An isoleucine near the C-terminal end of the target lay beneath side chains from two helices of the starting minibinder. The target was an HTH arsR-type domain-containing protein from the Parcubacteria group, possibly just one domain of it. All structures and binding outcomes described here were predicted by computation, not measured.

Target: MLTKKQAEIIKNDVSKGSVQLAVMLNALSDTGRLKIFRLLTKYEDLCVTDLANVLEVSVPAASQGLRIMELSGLVKKERRGQMICYVVARDMPLVRALQRIVTGVHVTAKDSR

Starting binder: QFEFPEDSEMARQFAYGLVQAFKKQKDQGLKVREEISDEGYEIIERLLKRHNQPDALAILESL

The predicted pose of the binder on its target:
Amino acid sequence: MLTKKQAEIIKNDVSKGSVQLAVMLNALSDTGRLKIFRLLTKYEDLCVTDLANVLEVSVPAASQGLRIMELSGLVKKERRGQMICYVVARDMPLVRALQRIVTGVHVTAKDSR
Amino acid sequence: QFEFPEDSEMARQFAYGLVQAFKKQKDQGLKVREEISDEGYEIIERLLKRHNQPDALAILESL
């Protein structure tokens, strides 16, 4: 039998995970952003212009999608010389779980090749 | 091994929440099944069965 304190701890854990999951799923509830997520999971060196070209959308549209995903915690900026590219936030278990769902590729926090 | 314990409440919420989000996208006319890898489908299915979520499992099968 759970005590009142134990029940509150469990409720808090469930609430925190549910909120972060919901924010990330909302960020992926757009076809374009889902495709961006899949591409960034499979190809580590894509920047905004590459994504715009492959997806046949404007650079501003691709950038807006990436910004939404960054705010959700799904991706983060990474400097590549003079360019800023985006990478999936592979250090988070929830993000890696989402990567496996949409690509089937096993991804670890250190998986780069 | 999955990214968190498959018998955890987080795993249930992950699988359930994904199925609900995919259904919402399909109801909007989007091609959802093509965005789920075969491994991803099996993971979601396994988690839903493990957590006895038959309503969500039926939704998954309809995608």

That isoleucine, I101, belonged to a largely hydrophobic helical surface with L21, L25, L94, A97 and L98, bordered by R38, R96 and R100. Every swap was made in the binder, on the best design so far, called the baseline.

## Variant 1: E3L

Computed binding went down with E3L. In the binder's N-terminal loop, E3 had rested on target P93, R96 and A97 and formed a salt bridge with R96. Leucine could not keep that charge pair, and the variant had no reliable pose.

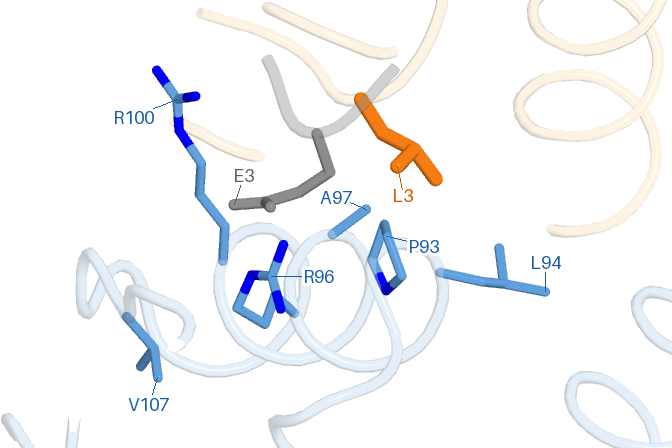
E3L near target P93, R96 and A97, with the old side chain gray, the new one orange and target residues blue. Only one of the repeated predictions is pictured each time, with dashes for its possible hydrogen bonds; a bond that most other predictions lack is treated as absent in the text.

## Variant 2: L30Y

L30Y sent computed binding up and became the baseline. In the loop after helix 1, leucine had only grazed target T31, whereas tyrosine packed against it, probably helped by the ring's longer reach. Binder Q25 also gained a hydrogen bond to T31.

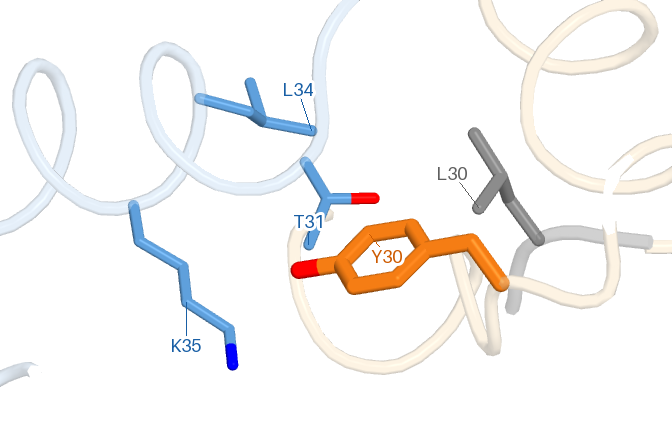
L30Y with target T31, L34 and K35.

## Variant 3: F2D

With F2D, computed binding went down sharply. The loop phenylalanine had covered target A97, but aspartate merely brushed P93 and R96. Binder E3 also left P93 and R96 for a salt bridge with R100, suggesting that the swap had displaced the loop.

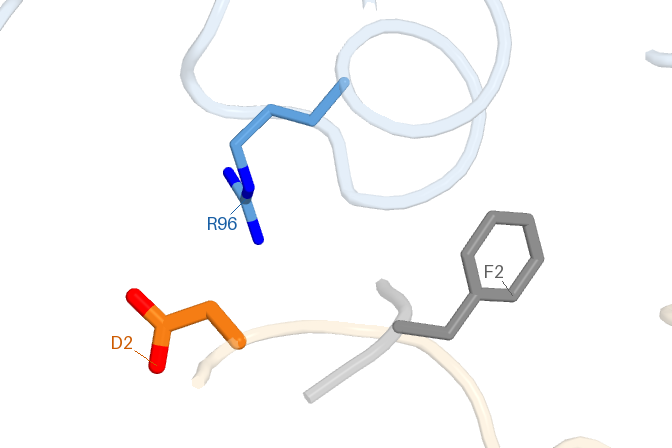
F2D near target R96, with the old binder overlaid on the new pose.

## Variant 4: E3K

E3K took computed binding far down. No dependable pose remained. Lysine put a positive charge where glutamate had paired with target R96, so repulsion was a plausible cause.

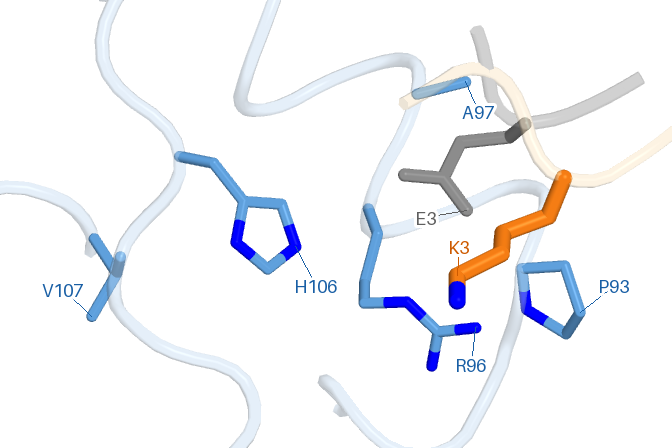
E3K with target P93, R96 and A97.

## Variant 5: F4Y

Computed binding went down after F4Y. Phenylalanine in this loop had lain on target L94 and A97, while tyrosine lay on P93 and L94. The added hydroxyl may have suited this nonpolar patch poorly, moving the ring off A97.

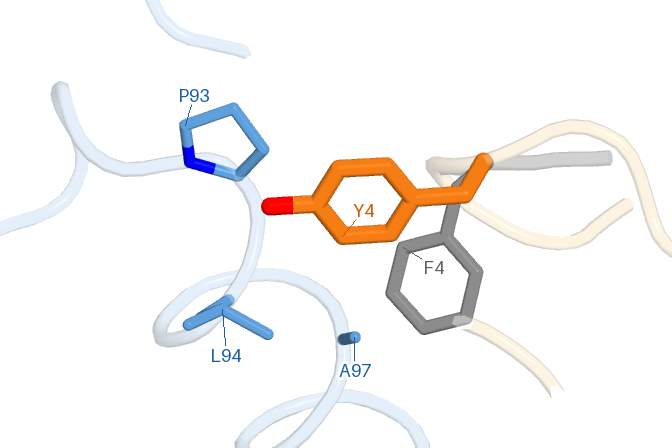
F4Y with target P93, L94 and A97.

## Variant 6: F14E and I36V

Together, F14E and I36V drove computed binding steeply down. From helix 1, F14 had nestled among target L21, L94, A97, L98 and I101, while loop residue I36 had scarcely reached I101. The variant had no trustworthy pose. Burying a charge was the likelier problem, although the swaps were not separated.

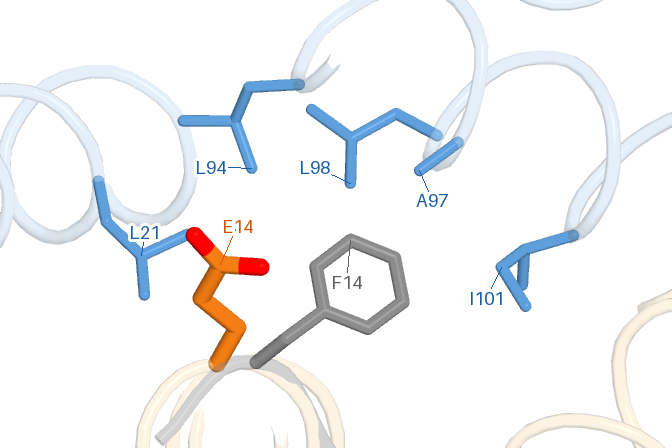
F14E among target L21, L94, A97, L98 and I101, with the variant overlaid on the earlier pose.

## Variant 7: Q25H and E35F

The pairing of Q25H and E35F brought computed binding down. On helix 1, histidine kept glutamine's packing on target S29 and D30 but exchanged a hydrogen bond with T31 for one with the L28 backbone. In the loop, phenylalanine replaced glutamate's salt bridge to target R38 with packing, stayed on L34, left K35 and gained a backbone hydrogen bond with T103. Binder S37 lost its bond to target G104. Either swap could have been responsible.

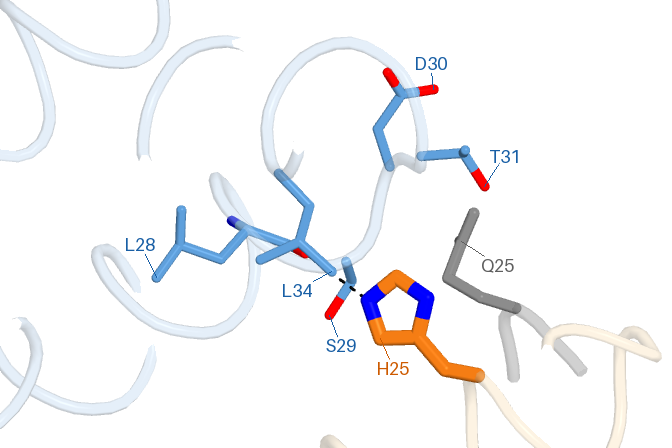
Q25H with target L28, S29, D30 and T31.

## Variant 8: E3K and L18V

Computed binding went a long way down with E3K and L18V. The pose became uncertain. On helix 1, L18 had reached target L25, L98 and I101, which a shorter valine might struggle to do. However, E3K alone had already caused a large drop, leaving valine's effect unknown.

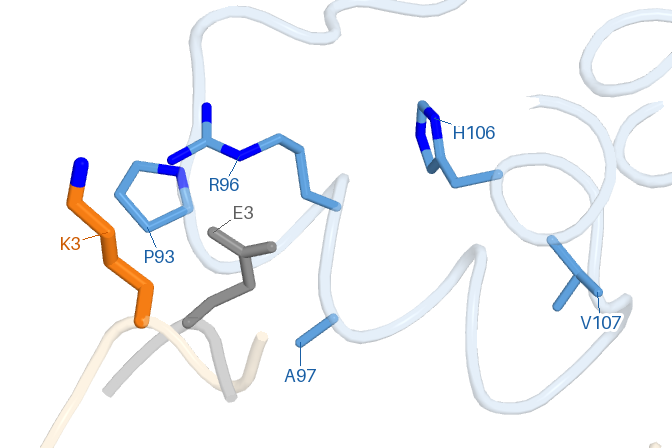
E3K beside target P93, R96 and A97.

## Variant 9: L18R

L18R pushed computed binding down heavily. Leucine had fitted against target L25, L98 and I101, and with arginine no convincing pose emerged. That hydrophobic patch presumably offered nothing to compensate for burying a charge.

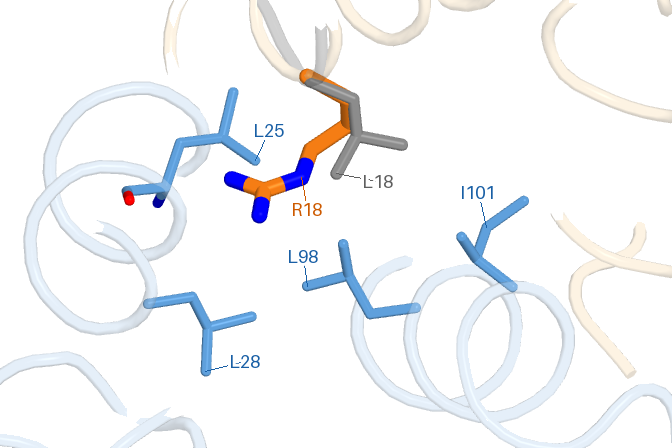
L18R near target L25, L98 and I101, with the variant overlaid on the earlier pose.

## Variant 10: L18M and E35F

With L18M and E35F, computed binding went down. Methionine kept leucine's partners and also reached target L21. Phenylalanine held on to target L34 but lost K35 and the R38 salt bridge. Binder Q25 lost its hydrogen bond to target T31, and binder S37 let go of T103 and G104. Both variants carrying E35F had fallen, which cast suspicion on that swap without isolating it.

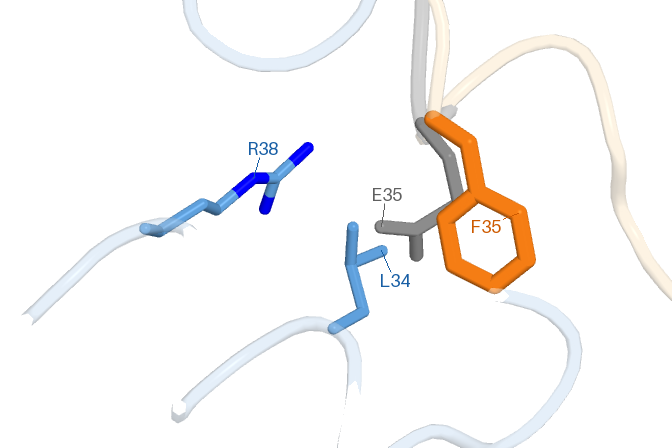
E35F with target L34 and R38, with the old binder overlaid on the new pose.

## Variant 11: E34L

E34L moved computed binding down. Both glutamate and leucine at this loop position hardly touched target R38. Elsewhere, binder F22 gained packing on target I101, while binder Q25 lost its hydrogen bond to T31, so the effect may have been indirect.

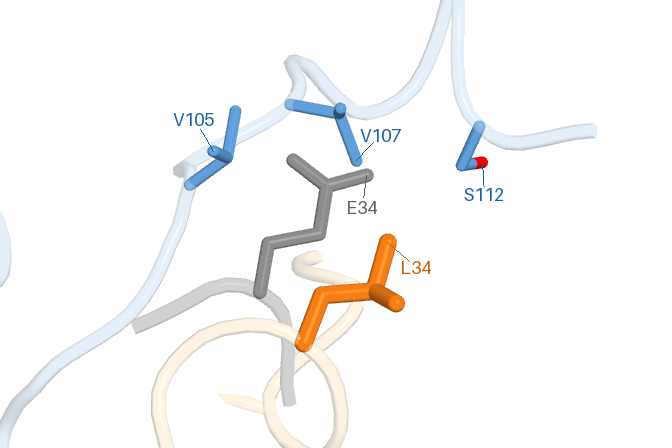
E34L with target V105, V107 and S112.

## Variant 12: E34Q

Computed binding held about level with E34Q, and the baseline stayed. Glutamine skimmed target R38 just as glutamate had. Read alongside E34L, this suggested that polarity mattered more here than charge.

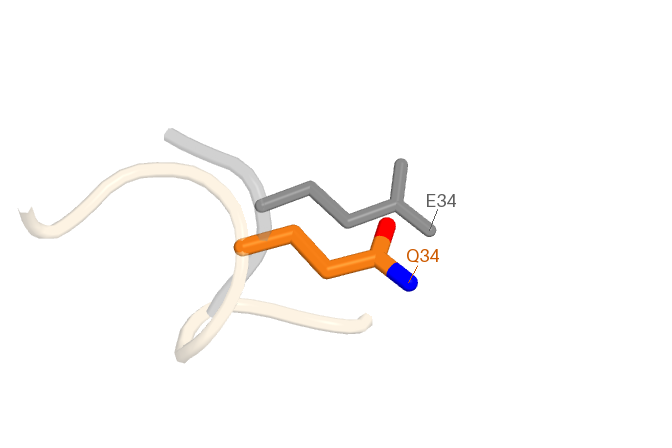
E34Q, with no target residue close enough to draw.

## Variant 13: F14L

After F14L, computed binding went down by a wide margin. Leucine still met target L21, L98 and I101, but lost the ring's contacts with L94 and A97. Being hydrophobic was apparently not enough, as the pocket seemed to need phenylalanine's breadth.

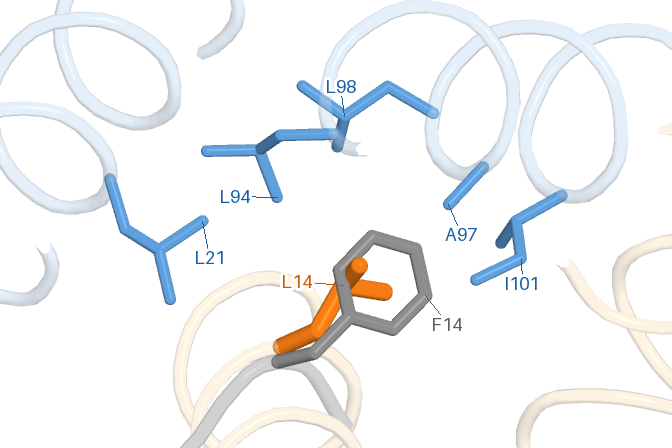
F14L among target L21, L94, A97, L98 and I101.

## Variant 14: E3I

Computed binding went up with E3I, which was carried forward. Isoleucine gave up the salt bridge to target R96, kept P93 and A97, and added L94. Binder F2 came off A97, and binder A21 settled on target S29. Since leucine had lowered computed binding here, isoleucine's branching close to the backbone probably mattered as well as its hydrophobicity.

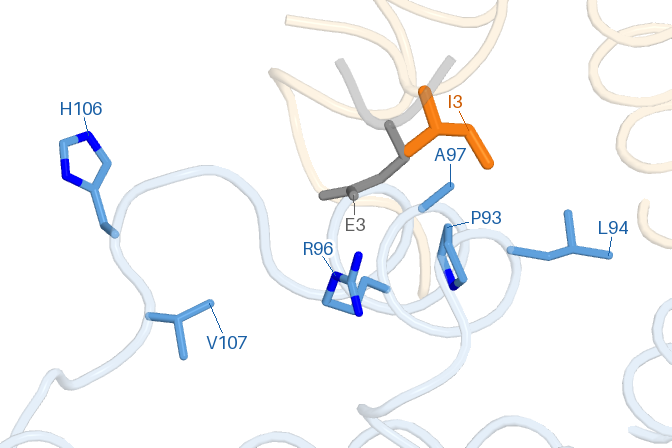
E3I with target P93, L94, R96 and A97.

## Variant 15: A21L and Q25H

A21L and Q25H together took computed binding up, and both entered the baseline. On helix 1, alanine had touched only target S29, whereas leucine also reached L25 and L28. Histidine kept glutamine's hydrogen bond to the target L28 backbone, added one to the S29 backbone, and packed on S29, T31 and L34, leaving D30. Binder Y30 took over hydrogen bonding to T31, and binder E35 came off target L34. Fuller coverage of this edge may have helped, but neither swap was tested alone.

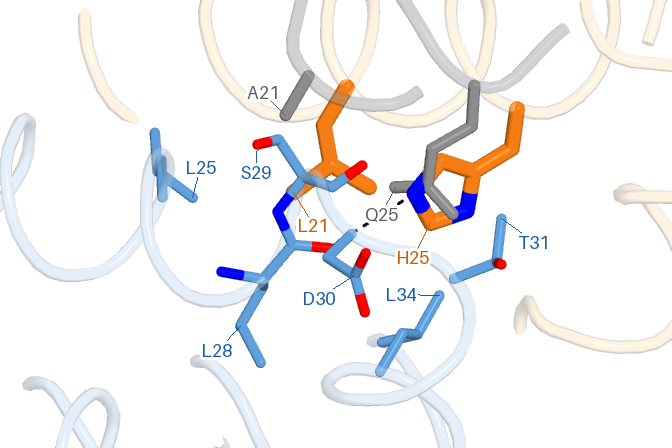
Q25H and A21L with target L25, L28, S29, T31 and L34.

## Variant 16: P54T

P54T sent computed binding down. Neither residue at this helix 3 position made lasting contact with the target. Binder F22 gained packing on target V102, and the hydrogen bond to T31 passed from binder Y30 to H25. These shifts did not clearly explain the drop.

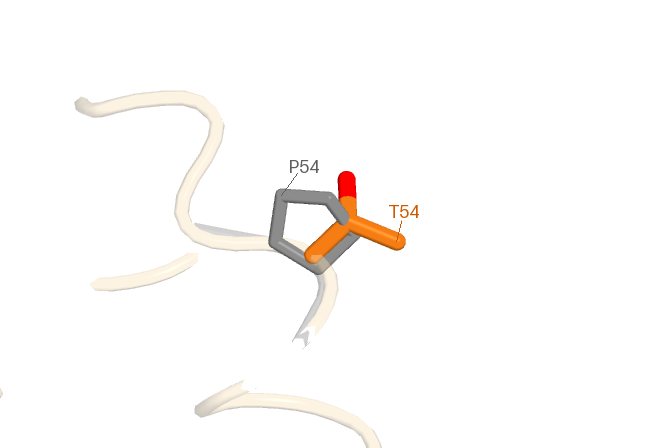
P54T, with no target residue near enough to show.

## Variant 17: Q1L

Computed binding went far down with Q1L. The N-terminal residue had made a backbone hydrogen bond to target R100, whereas leucine only brushed A97. Binder Y30 also lost its hydrogen bond to target T31. Because a backbone bond needs no particular side chain, the swap probably altered how the binder sat.

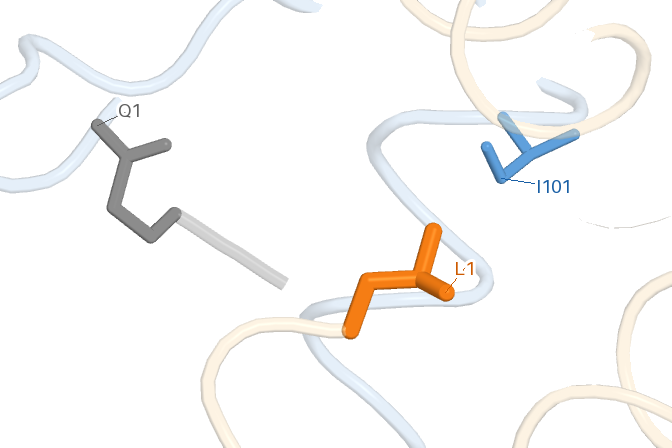
Q1L near target I101, with the old binder overlaid on the new pose.

## What the target wanted

The best design carried E3I, A21L, Q25H and L30Y. Its computed binding was far above the start's, and its interface was confidently predicted.

Final binder: QFIFPEDSEMARQFAYGLVQLFKKHKDQGYKVREEISDEGYEIIERLLKRHNQPDALAILESL

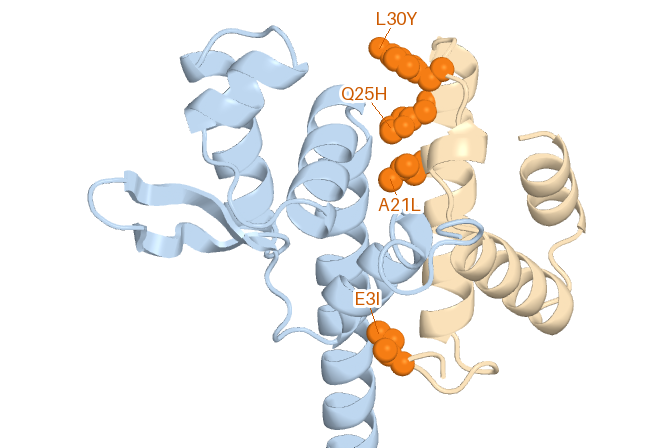
The final complex, with the target pale blue, the binder pale orange and the changed side chains as orange spheres.

The predictions favored a hydrophobic center, with a broad ring at binder position 14 and leucine at 18 against the patch around target L98 and I101. Binder F22, I43 and I44 also covered I101. In the N-terminal loop, they favored Q1, F2 and F4, with isoleucine at position 3 against target P93, L94 and A97.

Along target L25 to L34, they favored binder L21 and H25 as a pair, plus Y30 on T31. Binder position 34 did best when polar, and P54 and E35 were worth keeping, the latter on less direct evidence. Hydrogen bonds from binder Q13 to target S18 and from binder S37 to the R100 and I101 backbone persisted untested, as did binder E39's salt bridge with R100.

The predictions argued against charges in the center, a smaller side chain at 14, aspartate at 2, lysine or leucine at 3, and tyrosine at 4. Even among hydrophobic side chains, they favored particular shapes.